The target is a DNA-directed RNA polymerase sequence from Pleistophoridae, possibly a single domain, and the binder is a 113-residue nanobody. All structures and binding outcomes described here come from computation rather than measurement.

Target sequence: MFRTILIEDNISILPTSKDHLTSLYMATNKKYTNRIIPNEGIGIRVKEIKKINGKELVEGCYIIYLEFILITYKLFKDEIVEATIIKQDENGIYLMHSIVNTIHVKILFPGTVKKYFVMKDSPEKHMCWCWTYKNDNFYFKNGQFVRCKIVHVSYTPFLVEARMDDNGLGPKEWW

Starting nanobody: QVQLQESGGGLVQPGGSLRLSCAASGTTLRNNNLGWYRQAPGKERELVASILSDGFTLYAESVEGRFTISRDNVKNTLYLQMNSLKPEDTAMYYCRDWDTESWGQGTQVTVSS

Predicted complex (target, then binder):
């Protein structure tokens, strides 16, 4: 879920005859974009400079004191999100999400079992998860677009866990 | 108590000029950090120019060389001189006093293409 937070910080820019707000926005975004903000999620971008409190010349740079609104992306428990299966192993299914990157799914439909295969042109044994339901086999395949429900998000370290064990979850093509 | 009132907006043809004014009451602008923001329909509000208490100015790249922010401490008024106006400059313009956390009501600038 996208949210906004107020941040007060100082940002360094180079002195020039043309002091551009673009440089200030770029430096602020470099510090905060795609960064993990503890308990607030992932920094997306600066929405607005709320206040410039002053400047100081330090070691050949202007230090600009400002307050700004940062857009963040934060995941909450029970939120349903979409992601892509990137791999599977004995510990579950790993998804790639466009904003938070990796999501780990350990909780699958009842009757889901591990299946081992030897692929054509590879001597290596491969594993996938298979939901067996009323004599039908529904395979989880790398590259599938899925829905999952968030179970837990930690920030020390940053880890996202989800479940695919209810109607409408798992590969979208099943529904 | 603190009031900021913008004026000087209007309709102008591309290449034209306008001078926006922001008159302050209930405060003095002398040693304050001040800015001009604009907001076009369907877009986020953006800071386009600022003047700090020591006279240091910052401009957005999109307006650099065309816009000039200034302060008249005798008249207690903030100005934005806008030259070589373009259709993309069309927006509601607001003055901001960051030290009193005050906004003006806004003045519309429309550059017809």
């Amino acid at each position: 879920m996208f949210r906004t937070i107020l941040i007060e910080d100082n940002i360094s820019i180079l002195p020039t005859s043309k002091d551009h707000l673009t440089s200030l926005y770029m430096a602020t975004n470099k510090k905060y974009t795609n960064r993990i903000i503890p308990n607030e999620g992932i920094g997306i971008r600066v929405k607005e400079i709320k206040k410039i409190n002053g400047k100081e010349l330090v070691e050949g740079c202007y230090i600009i004191y400002l307050e700004f609104i940062l857009i963040t992306y934060k995941l909450f428990k029970d939120e349903i999100v979409e992601a892509t299966i990137i791999k599977q192993d004995e510990n579950g299914i790993y998804l790639m999400h466009s904003i938070v990157n990796t999501i780990h799914v350990k909780i699958l439909f009842p009757g889901t079992v591990k299946k081992y295969f030897v692929m054509k042109d590879s001597p290596e044994k491969h594993m996938c998860w298979c939901w067996t339901y009323k004599n039908d086999n529904f395979y989880f395949k790398n590259g599938q677009f899925v829905r999952c429900k968030i179970v837990h998000v930690s920030y020390t370290p940053f880890l996202v866990e989800a479940r695919m064990d209810d109607n409408g979850l798992g590969p979208k093509e099943w529904w | 108590q603190v009031q900021l009132q913008e004026s000087g907006g209007g309709l102008v043809q591309p290449g034209g000029s306008l001078r926006l004014s922001c008159a302050a009451s209930g405060t003095t602008l002398r040693n304050n950090n001040l800015g001009w923001y604009r907001q076009a329909p369907g877009k986020e509000r953006e800071l386009v120019a600022s003047i700090l208490s020591d006279g240091f100015t910052l401009y957005a790249e999109s307006v650099e060389g065309r816009f000039t922010i200034s302060r008249d401490n005798v008249k207690n008024t903030l100005y934005l001189q806008m030259n070589s106006l373009k259709p993309e400059d069309t927006a509601m313009y607001y003055c901001r006093d960051w030290d009193t956390e005050s906004w003006g009501q806004g003045t519309q600038v429309t550059v017809s293409s």

Residues are numbered sequentially along each chain, not by an antibody scheme. The target's site combines a loop and helix spanning Lys18 to Tyr25 with a lysine-rich strand region from Arg45 to Lys55, joined by other strand residues including Tyr62 and Ile64.

In the starting model, the binder's CDR2 packs against both regions through Leu52, Phe56 and Leu58, while its Asp54 forms a salt bridge with target Lys55. Binder Asn33, Tyr37 and Trp98 hydrogen-bond to the strand backbone, and framework Glu44 pairs with target Arg45. Each mutant is compared with the template, the best design so far.

The predicted effect of D54I/T57S/L58R is reduced binding. In the template, Asp54 pairs with target Lys55, Thr57 grazes target Asp19, and Leu58 packs against Asp19 and Leu21. The mutant cannot be placed reliably, so its contacts are unknown. Losing a salt bridge and putting a charge beside a leucine could both be costly, but their effects cannot be separated.

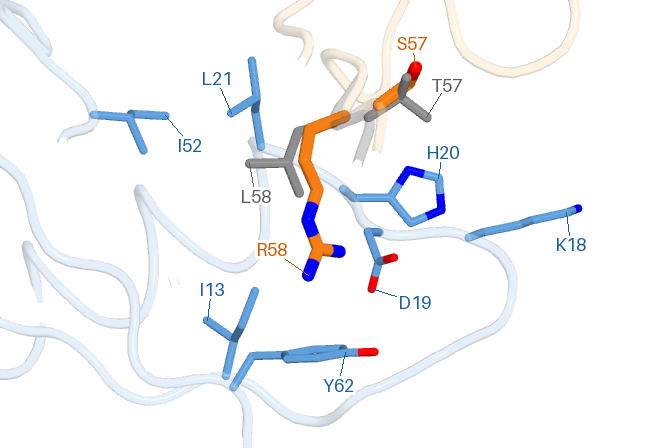
L58R and T57S laid onto the template's pose near target Asp19, His20 and Leu21, with old side chains gray, new ones orange and target residues blue. These views use one predicted model apiece and draw its polar contacts as dashes; the text goes by what most predictions agree on, which may be fewer bonds.

The L52I mutant's computed affinity decreases. Binder Leu52 lies against target Ile52, Gly54 and Lys55, whereas the isoleucine gives no dependable binding mode. The two side chains share size and hydrophobicity, so shape probably matters, as isoleucine branches closer to the backbone.

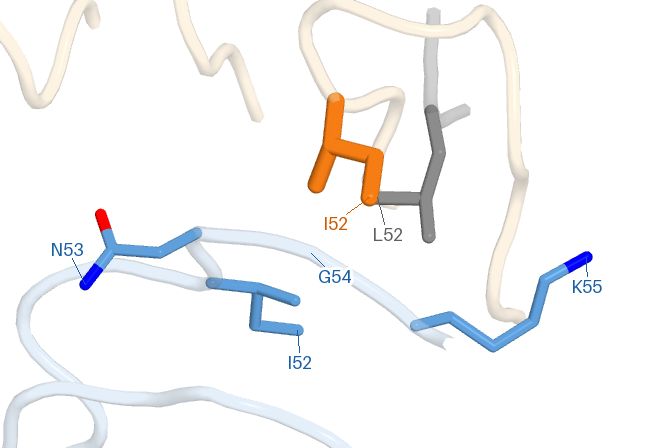
L52I beside target Ile52, Asn53, Gly54 and Lys55.

Following F56W/Y59I/R96K, the modelled complex shows improved binding. Trp56 retains the phenylalanine's packing on target Asp19, Lys55 and Tyr62, and also reaches Ile64. Ile59 preserves the backbone hydrogen bonds to target Asp19 and Leu21, which need no particular side chain. In CDR3, Lys96 brushes target Lys50 where arginine made no lasting contact, and framework Leu47 gains packing on target Ile49. The larger ring is a plausible contributor, though it is not isolated. This mutant becomes the template.

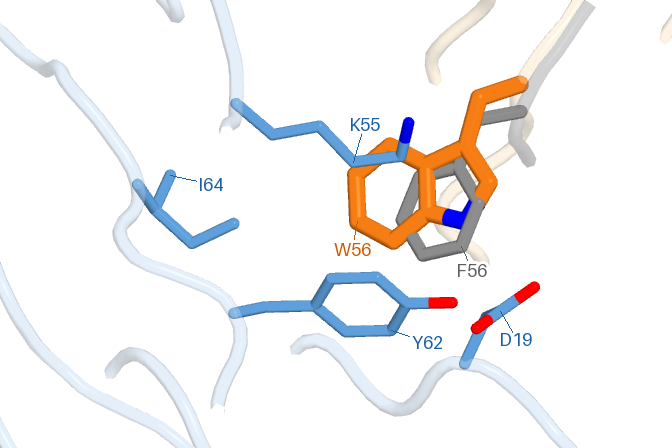
F56W among target Asp19, Lys55, Tyr62 and Ile64.

For W56F/I59Y/E101G, the prediction is weaker binding. The restored Phe56 keeps target Lys55 and Tyr62 but gives up Asp19 and Ile64, and Tyr59 holds the backbone bond to Leu21 without that to Asp19. Glycine at CDR3 position 101 removes the glutamate's salt bridge with target Lys51. Any of these losses could contribute, and the template is retained.

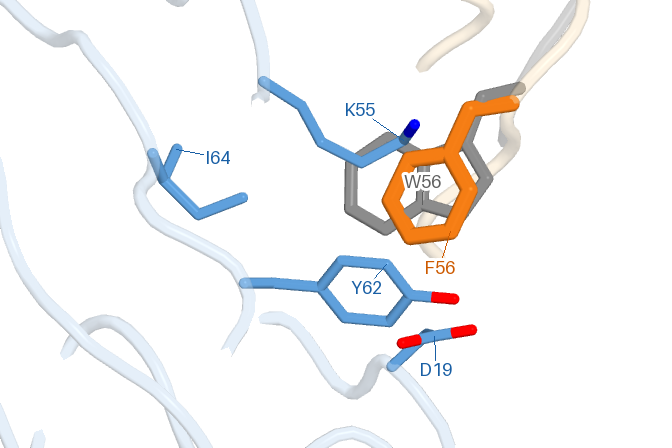
W56F among target Asp19, Lys55, Tyr62 and Ile64.

The L58I mutant's predicted affinity falls sharply. Binder Leu58 packs against target Asp19, His20 and Leu21 at the start of the helix, but with isoleucine no convincing complex emerges. The altered branching may fit poorly in this particular template, although there are no new contacts from which to judge.

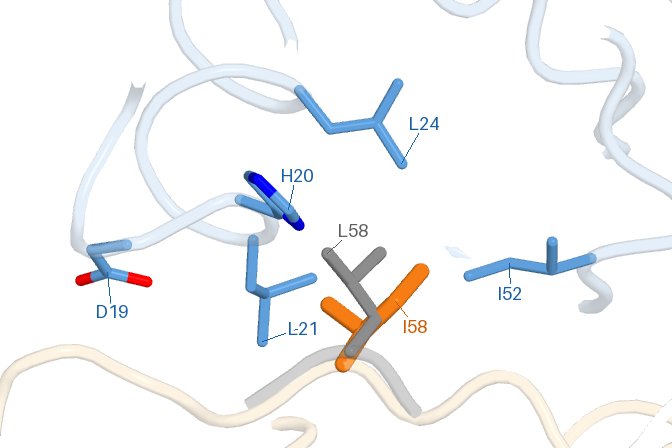
L58I near target Asp19, His20, Leu21, Leu24 and Ile52.

After S50E/I59A/W98V, computed binding is severely impaired. In the template, Ser50 lightly touches target Ile52, Ile59 bonds to the backbone of Asp19 and Leu21, and Trp98 packs on Lys51 and Ile52 while hydrogen-bonding to the Lys50 backbone. The mutant's placement is uncertain. Valine offers neither the indole's broad face nor its hydrogen-bond donor, and glutamate brings charge toward a nonpolar residue, so several causes are possible.

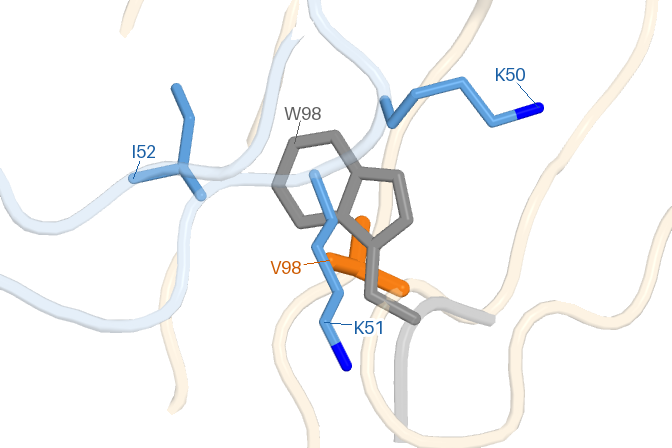
W98V laid onto the template's pose beside target Lys50, Lys51 and Ile52.

The change T57I is predicted to enhance binding. Binder Thr57 only skims target Asp19, and the isoleucine has no persistent contact with the target, so the contacts do not explain the gain. Ile57 is carried forward in the new template.

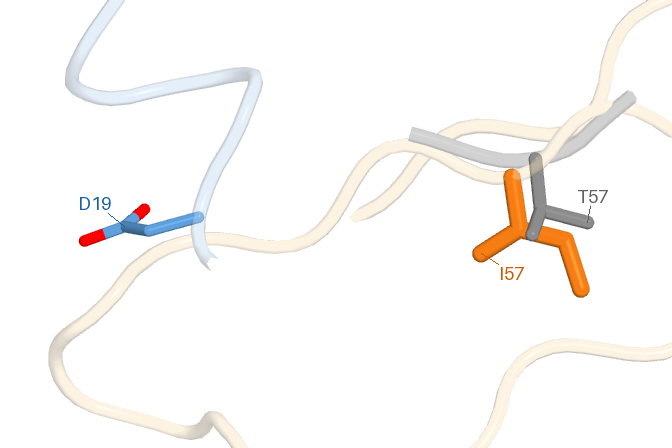
T57I near target Asp19.

The R30S/S50G mutant's modelled affinity increases greatly. Position 30, in CDR1, stays clear of the target with either residue, and Gly50 loses the serine's faint contact with target Ile52. The gains lie elsewhere: binder Leu52 packs on target Lys55, and Lys96 hydrogen-bonds to the backbone of target Lys50, although binder Glu64 now sits near the like-charged Asp19. Removing the serine side chain may let neighbouring residues settle, but neither change is tested alone. Both enter the template.

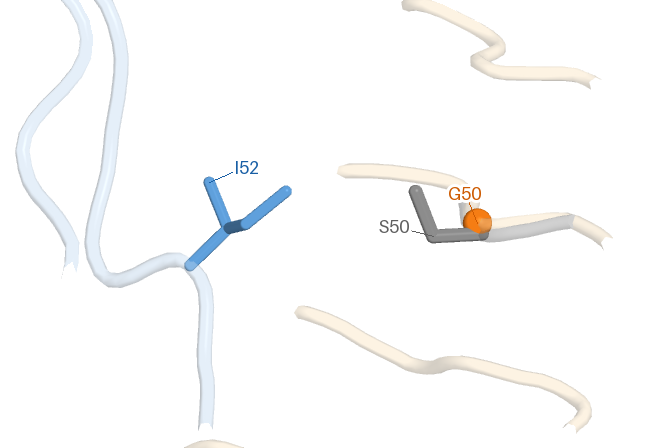
S50G beside target Ile52.

With D54G/L58V, the predicted complex shows impaired binding. Gly54 forfeits the salt bridge with target Lys55, and the shorter Val58 keeps target Leu21 but loses His20. Binder Leu52 also shifts from target Lys55 to Gly54. A looser hold on both regions of the site is a likely reason, and neither change is kept.

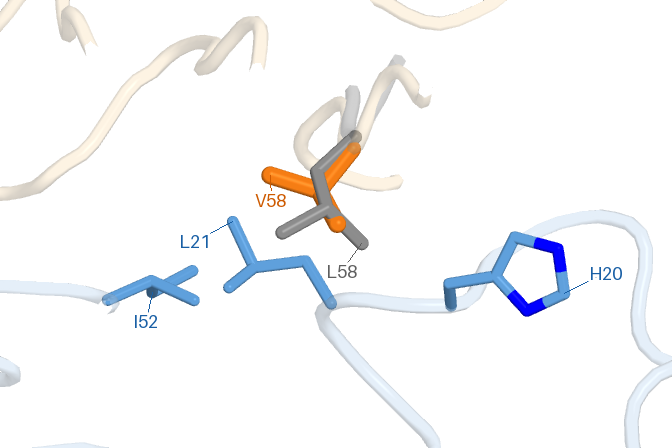
L58V near target His20, Leu21 and Ile52.

The computed result for I57T/L58I is essentially unchanged binding. Thr57 regains its slight contact with target Asp19, and Ile58 adds Asp19 and Leu24 to the leucine's packing on His20 and Leu21. Binder Trp56 loses His20 but hydrogen-bonds to Asp19, while binder Glu61 and Glu64 no longer crowd that aspartate and binder Arg45 approaches target Lys50. This mutant differs from the earlier L58I mutant only by R30S/S50G, suggesting that this pair makes isoleucine tolerable. The template stays as it is.

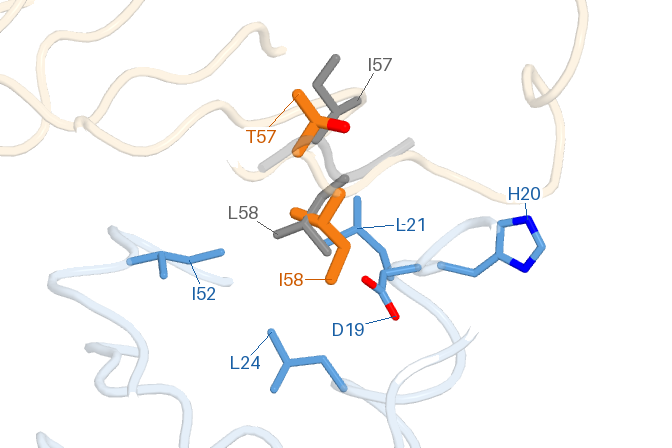
L58I and I57T near target Asp19, His20, Leu21 and Leu24.

The D54S/I59V/K96R mutant's expected affinity decreases. Val59, like isoleucine, just touches target Asp19 and Leu21, and Arg96, like lysine, bonds to the Lys50 backbone while lying near its positive charge. The clearest difference is that Ser54 cannot keep the salt bridge with target Lys55. Binder Leu52 also loses its packing there, as does Glu101 on target Lys51. The missing charge is the likeliest cause, though not an isolated one.

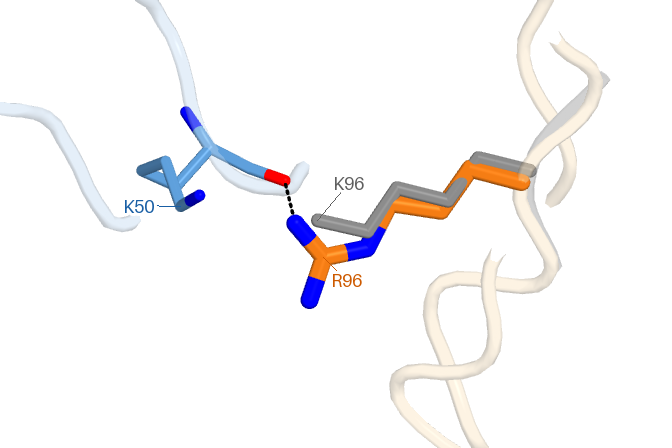
K96R beside target Lys50.

Following L52V/L58G, modelled binding is greatly weakened. Binder Leu52 covers target Ile52 and Lys55, and Leu58 covers His20 and Leu21. With one shortened and the other stripped of its side chain, no reliable arrangement is found, presumably because too little hydrophobic surface remains.

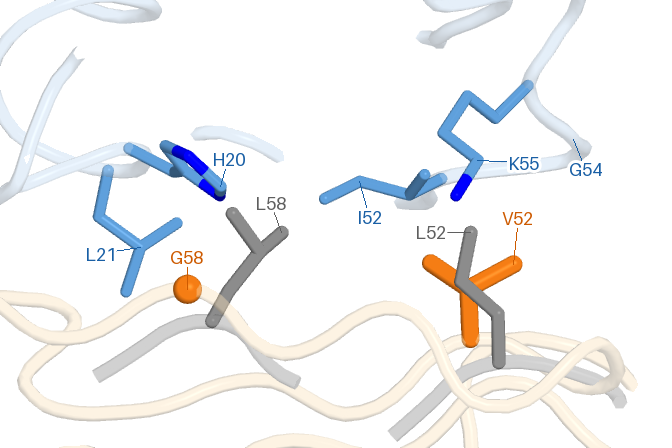
L52V and L58G near target His20, Leu21, Ile52 and Lys55.

The prediction for L52V/L58V/I59A is much poorer binding. Val52 makes only glancing contact with target Ile52 and Gly54, Val58 keeps His20 but loses Leu21, and Ala59 brushes Leu21 without reaching Asp19. Binder Trp56 picks up target Ile13, which apparently does not compensate for the thinner packing across CDR2.

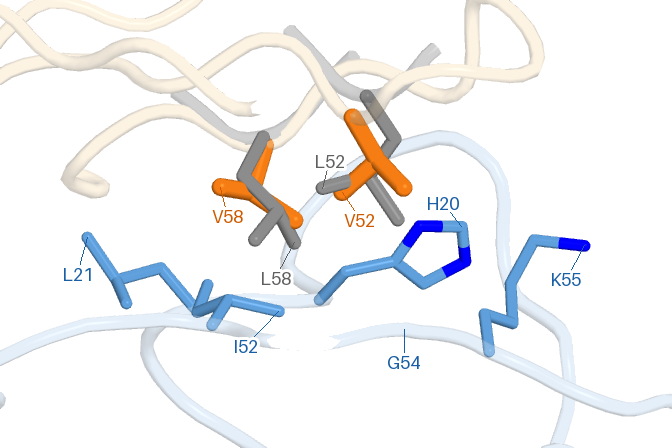
L58V and L52V near target His20, Leu21, Ile52, Gly54 and Lys55.

The I57T mutant's predicted affinity is maintained. Neither residue contacts the target consistently, so the earlier advantage of isoleucine seems to depend on its background. The template keeps Ile57.

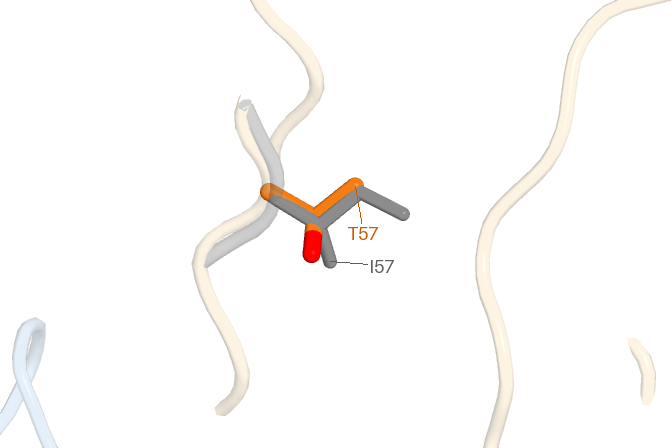
I57T, with no target residue close enough to be drawn.

After L52F, the computed complex shows strongly impaired binding. Phe52 packs on target Ile52 and Lys55, as leucine does, and adds Gly54, so lost contacts do not account for the result. Together with the isoleucine and valine mutants, this suggests that the position needs leucine's particular shape, and that a rigid ring can touch more while fitting less well.

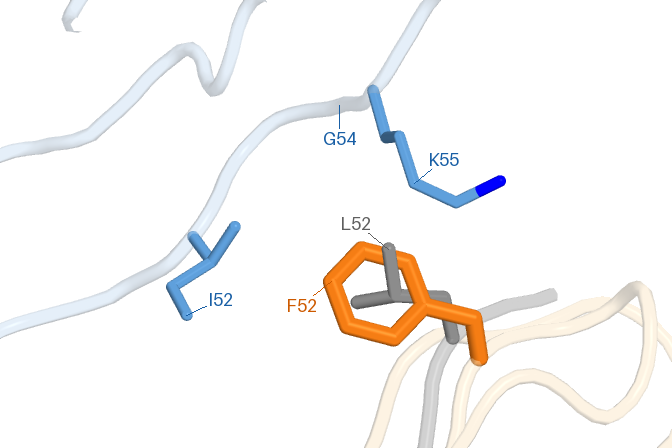
L52F against target Ile52, Gly54 and Lys55.

The best design overall is therefore the template carrying R30S/S50G/F56W/T57I/Y59I/R96K. It is predicted to bind far better than the starting nanobody, with moderate confidence in the modelled interface.

Final nanobody: QVQLQESGGGLVQPGGSLRLSCAASGTTLSNNNLGWYRQAPGKERELVAGILSDGWILIAESVEGRFTISRDNVKNTLYLQMNSLKPEDTAMYYCKDWDTESWGQGTQVTVSS

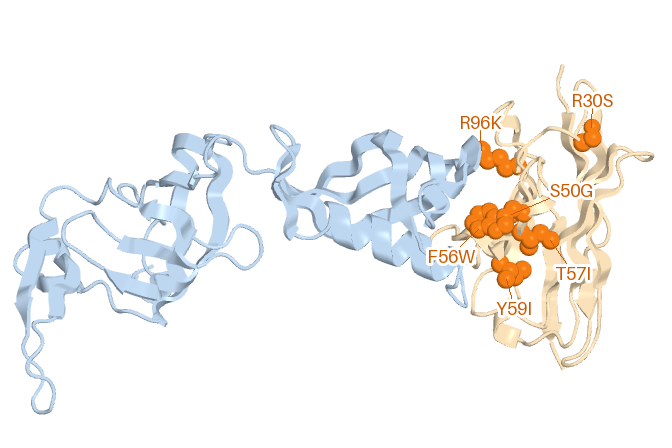
The final complex, with the target pale blue, the binder pale orange and the side chains that differ from the start as orange spheres.

For this target, the predictions favor a closely fitted hydrophobic CDR2 bordered by acidic residues that meet the strand's positive charges. Binder position 52 is best as leucine, against target Ile52 and Lys55. Position 58 suits leucine against His20 and Leu21, with isoleucine tolerated only alongside Ser30 and Gly50. Tryptophan at 56, reaching Tyr62 and Ile64, and at 98, over Lys51 and Ile52, is also favored, although both are judged only in combined changes.

Around this core, the models support binder Asp54 opposite target Lys55 and Glu101 opposite Lys51, again on evidence from combined changes. The best design also retains the Glu44 salt bridge with target Arg45 and the hydrogen bonds from Asn33, Tyr37 and Lys96 to the strand backbone, and it benefits from the pairing of Gly50 with Ser30. The predictions argue against beta-branched or aromatic residues at 52, against shrinking or charging position 58, and against removing the acidic partners of the target's lysines.